Substitutions in a minibinder against an Ignisphaera aggregans HEPN domain-containing protein

The surface this binder covered on the HEPN domain-containing protein from Ignisphaera aggregans was mostly helical, with aliphatic and aromatic side chains lying among charged ones. Every structure and outcome here was a computed view of the interface, and none was measured at the bench.

Target sequence: MNLVSSLNFTHTPREELEALLNIALLQDLGEPLKAIFLYTYVEKISAEVIEVSGERKLRRLLCRMSSKRRVGRALAILRREGALSEDEYRELKRAFRALRCVRNSFLHRVCNEECPAISFSDIVNAVQLYTSRTREYISKMLISWSTV

Starting binder, 68 residues: SDEERREFIDKVVKALVKIMRALGLDVTEEKLREKLEGAGSYEDLISAAVKIFDEILDYAFDKYLEAQ

Computed backbone of the complex, before any changes:
């Protein structure tokens, strides 16, 4: 018995990942914990971008890259491939630097660490933009990998 | 403080249960609480929560990739 079909689902697995993000954002976790979840999500999406890009050198280095380098490299790939405009690329870079800052201040128990002046809601909007642009890119690349 | 630690664990556990159930994973608050309460320091507690988030997202991505 397929329980998924009994729930009348007709969405892709990627839509499940996006729903998971929204569920996490609705929880009573506070901004620091949400930043941890969001940055982990951004890291995983960034690793996926690198993997589907077909850049074998980067794929082999993926587990050795710092999280900052993984995110930075994924953004560069998306810009190069036309999945991000220059303005979107710069917006995401700034937002993800701020997101890392919020995450790091909480992990080091420095609650009053000064972070870039970007609101948390703007950081969330940036993560949602990244989700949309990476979905488009990953879907395109996975179809390309499927020769059938 | 112990109160702040307990409140942190409680909030994380409740969030994790909802997230994991959305993925179809059968998990209890008690199992998640055990993993977090076993951490010695606050830094270890944060690391444990990050590791659980990492594992959940790995599972979600593996499920997504297998569906391709």

The binder's third helix supplied most of the contacts, with help from the first. Each mutant was made from and compared with the best binder so far, which I call the template.

F53N, in the third helix, was predicted to bind more weakly. The phenylalanine had rested against target I36 and F37, and the mutant could not be placed reliably. A small polar amide was probably a poor partner for that greasy patch.

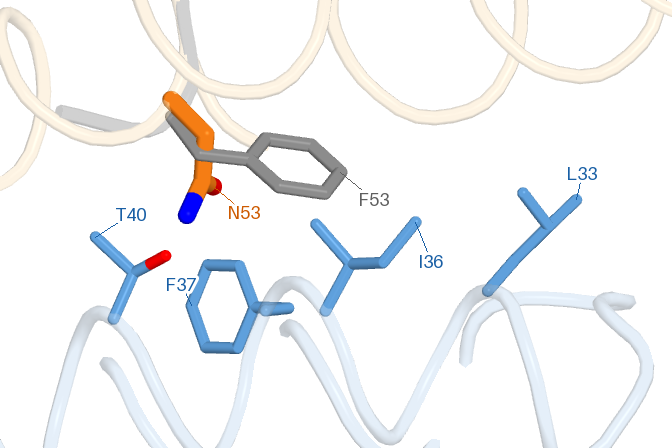
F53N near target I36 and F37, with the old side chain gray, the new one orange and target residues blue. Dashes in these pictures mark polar contacts in a single prediction; the text counts only contacts that most of the models share.

K18W, Y42W and D54Q together weakened the modelled interaction. Binder K18 had grazed target I23 and Q27, Y42 had lain against target F106 and R109, and D54 had formed a salt bridge with target K44. No dependable pose emerged, and either the added bulk or the lost charge pair could have been responsible.

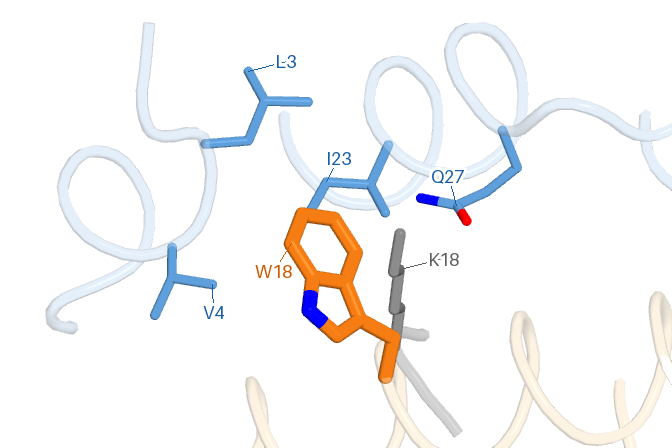
K18W with target L3, V4, I23 and Q27.

With K35I and F61L, predicted binding was worse. Binder K35, in the second helix, had no stable contact, whereas F61 had touched target L17, K44, I45 and E48. The mutant's placement was uncertain, and neither substitution could be blamed alone.

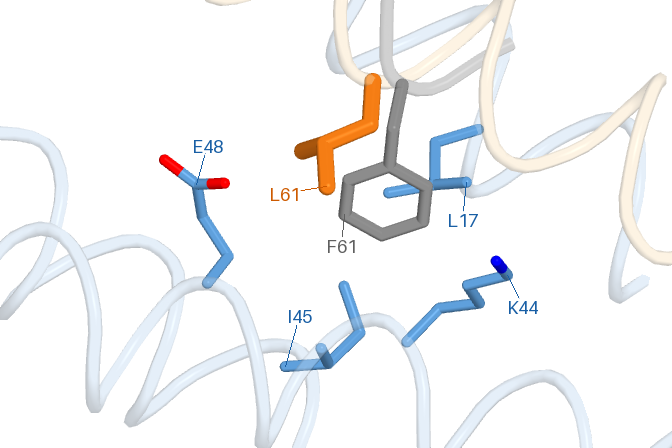
F61L among target L17, K44, I45 and E48.

D58G with F61M was also expected to bind more weakly. Glycine removed the carboxylate that had paired with target K44 and may have loosened the third helix, while methionine replaced a rigid ring with a flexible chain. No trustworthy pose showed which mattered.

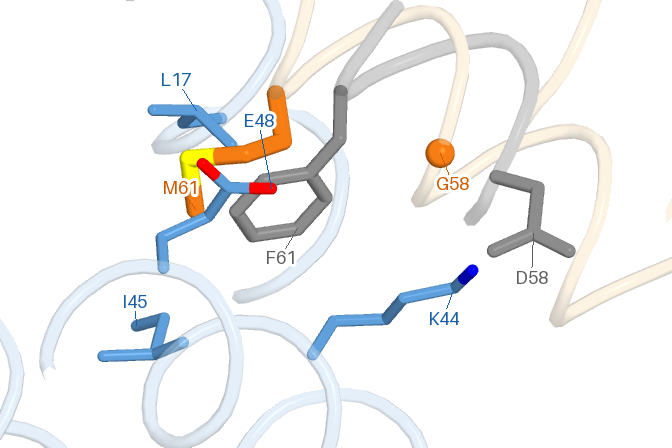
F61M and D58G beside target L17, K44, I45 and E48.

F8P plus F53A made the modelled interaction far weaker. The two rings had covered target L33, I36 and F37, and without them the binder had no clear placement. Besides the loss of hydrophobic surface, proline may have distorted the first helix.

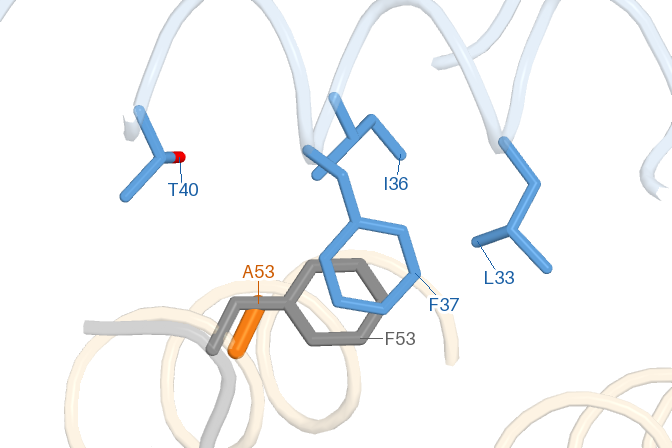
F53A facing target L33, I36, F37 and T40.

The L57F mutant was predicted to bind worse. The leucine had nestled among target F37, T40, Y41 and K44. The mutant's pose was unresolved, but a larger, flat ring plausibly did not fit that space.

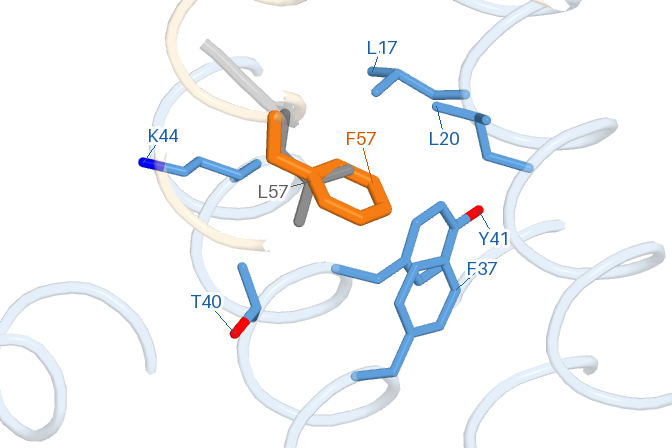
L57F with target F37, T40, Y41 and K44.

F61L combined with Y64F was predicted to bind more tightly and became the template. Binder L61 retained only the contact with target E48. Without its hydroxyl, the ring at 64 left target P13 and R14, kept L17 and I138, and reached R135. Binder Q68 gained a hydrogen bond to target S139, while L57 lost target F37. Since F61L had also appeared in a losing mutant, Y64F was a plausible contributor, though it was never tested alone.

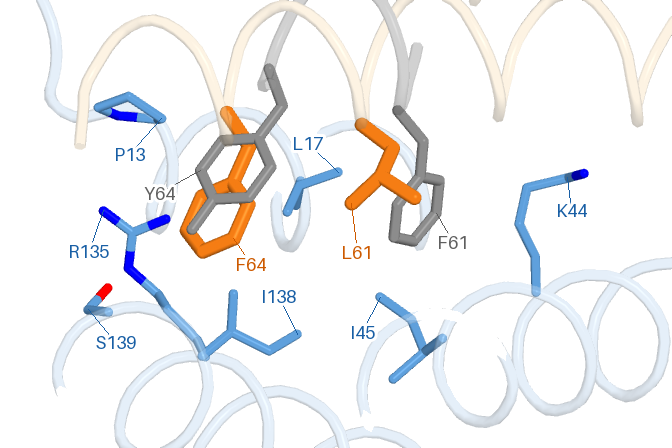
Y64F and F61L near target L17, K44, R135, I138 and S139.

The modelled interaction got stronger with L65R, which was kept. Leucine had merely leaned on target E48. Arginine formed a salt bridge with it and also touched target L142, so its charged tip and long stem apparently suited this mixed site. Binder L23, A49 and F53 picked up target E16, F37 and Y41 respectively, although binder K11 lost a salt bridge to target D28.

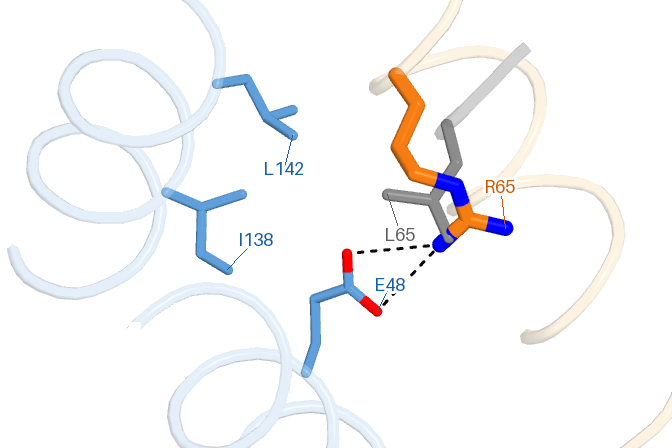
L65R with target E48, I138 and L142.

K63R gave weaker predicted binding. A simple contact with target E16 became a salt bridge, but the binder shifted. Its F64 gained target R14, while A49 and F53 came away from target F37 and Y41. The lost packing may have outweighed the new charge pair.

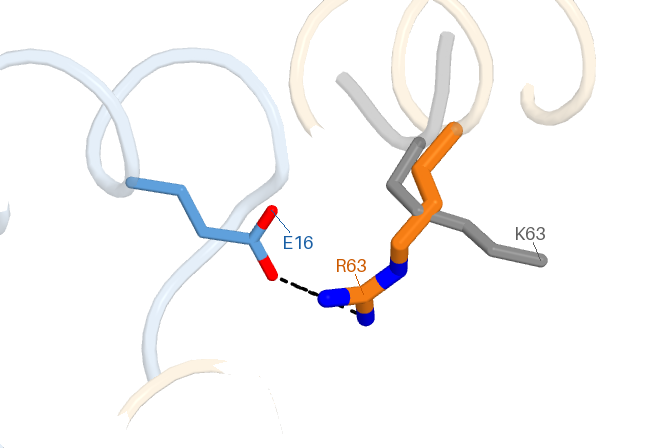
K63R beside target E16, with the old binder laid onto the new pose.

A mutant carrying I19D, D58N and F64Y was predicted to bind far worse. It put a charge where binder I19 had met target I23, neutralized a partner of target K44, and restored a hydroxyl near target L17, R135, I138 and S139. Any of these could have hurt, and no reliable pose was found.

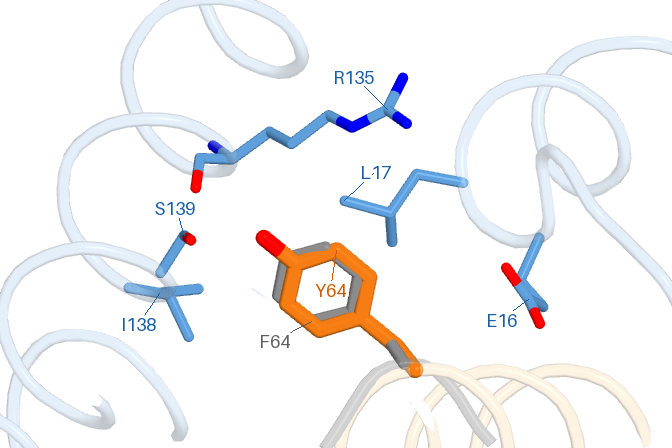
F64Y near target L17, R135, I138 and S139, with the mutant laid onto the earlier design's pose.

E55A weakened the modelled interaction. The glutamate, in the third helix, had touched target V4, whereas alanine held no lasting contact. The binder moved, and its L23 and L57 lost target E16 and L20 respectively, suggesting that the longer side chain had helped position it.

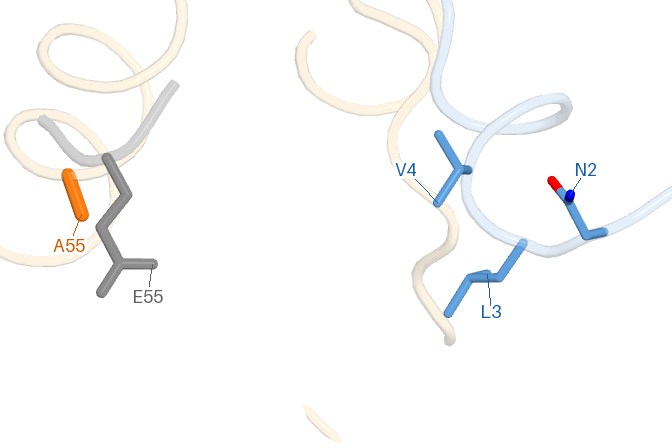
E55A with target N2, L3 and V4.

Predicted binding fell sharply with D58I. The salt bridge to target K44 vanished, and isoleucine found no consistent partner. Binder D54 came up against that lysine, but A49 and F53 lost target F37 and Y41. The charge pair seemed to help seat the helix.

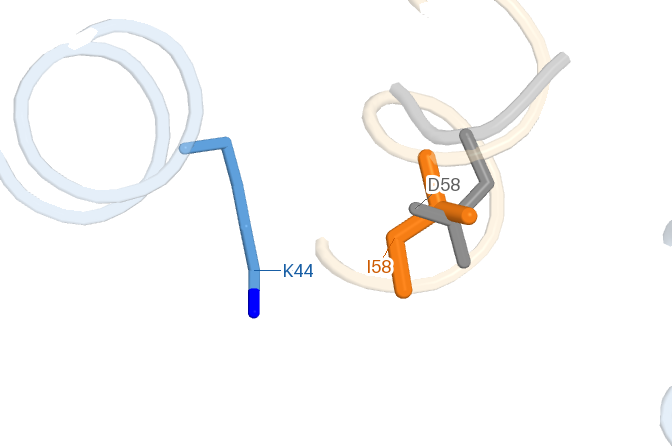
D58I beside target K44.

A15F, in the first helix, was predicted to bind better and was carried forward. Alanine had touched target L26 and L29, whereas the ring spread across target A24, Q27, L29 and F37. It probably filled a largely hydrophobic space that a methyl group could not, though binder L23 lost target E16.

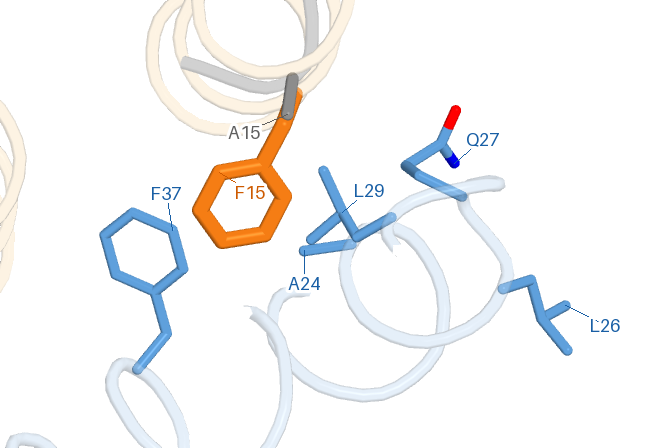
A15F among target A24, L26, Q27, L29 and F37.

On this new template, D58I again made the modelled interaction much weaker. This time isoleucine did touch target K44, but nonpolar contact apparently could not replace the salt bridge. Binder D26, K31 and Y59 also lost target N8, L7 and V4 respectively.

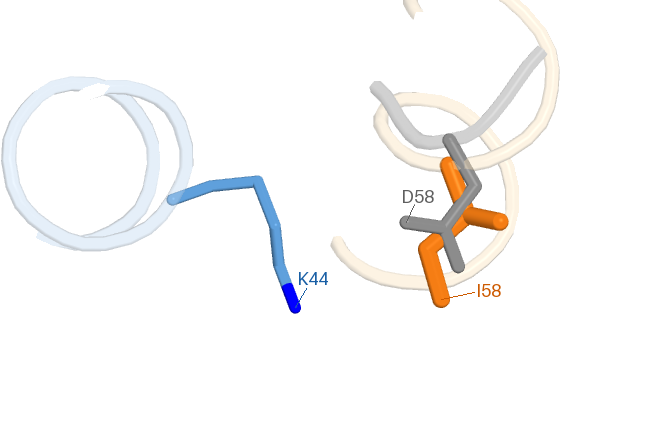
D58I and the target's K44.

G24N, in the loop after the first helix, was expected to bind worse. The glycine backbone had hydrogen-bonded to target T10, and asparagine kept no stable contact. A backbone hydrogen bond from binder D26 to target N8 went too, as did the contacts of binder I19 and V27 with target A24 and L7. Glycine may have allowed a loop shape that asparagine disfavored.

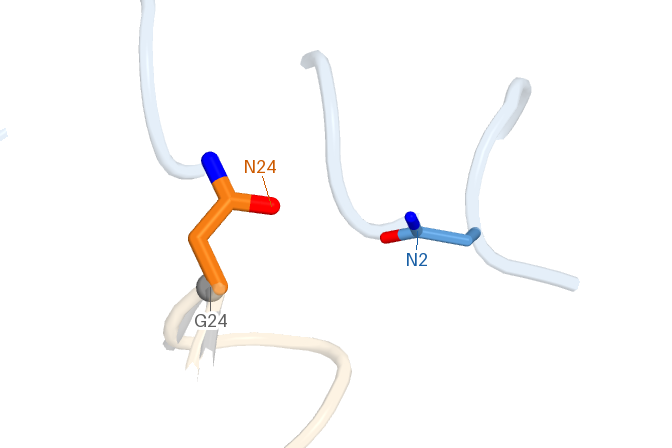
G24N near target N2, with the old binder laid onto the new pose.

V13A, I19S and K63R together were predicted to bind more tightly, and all were kept. Position 13 had no persistent contact before or after. Binder I19 had rested on target A24, while serine only brushed target L20 and I23. Binder R63 met target P13 and formed a salt bridge with E16, where the template's lysine had no regular partner. As the pose shifted, binder F15 and K18 gained target I23 and binder L23 regained target E16, while binder M20 lost target L7 and G24 lost its bonds to target T10. K63R alone had lost on an earlier template, so its value may depend on context, and no single substitution could take the credit.

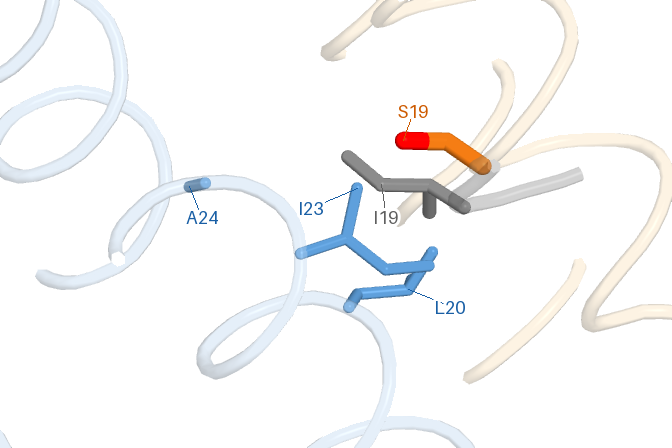
I19S with target L20, I23 and A24.

That mutant was the best overall, carrying V13A, A15F, I19S, F61L, K63R, Y64F and L65R. It was predicted to bind far better than the starting design, with a confidently modelled interface.

Final binder: SDEERREFIDKVAKFLVKSMRALGLDVTEEKLREKLEGAGSYEDLISAAVKIFDEILDYALDRFREAQ

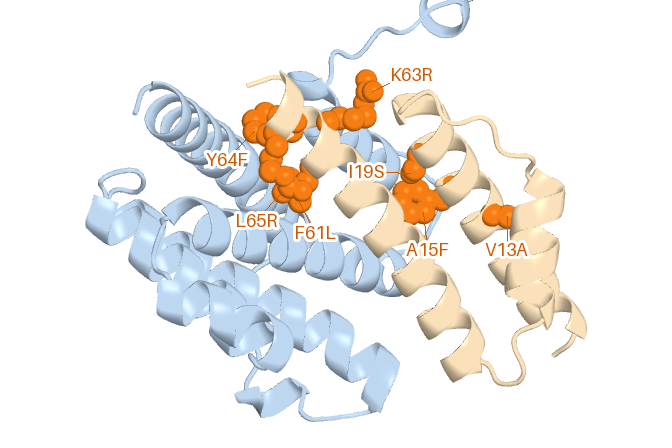
The final complex, with the target pale blue, the binder pale orange and side chains that differ from the start as orange spheres.

Overall, the predictions favored a hydrophobic core of binder F15 against target I23, A24, L29 and F37, binder F53 against target F37 and T40, and leucine rather than phenylalanine at 57. Binder F8 covered target L33, and Y42 and I46 covered target F106, though none was tested alone. Toward the end of the third helix, the preferred combination was L61 with F64, the ring lying by target I138 and L142.

Among the charges, the predictions most clearly favored aspartate at 58 for target K44 and arginine at 65 for target E48. Binder D54 also paired with that lysine, and R63 with S19 was supported only as part of a combination. The things to avoid were removing the acid at 58, making 53 small or polar, enlarging 57, and adding a salt bridge at the expense of core packing. On the templates where they were tested, binder G24 and E55 were also better left alone.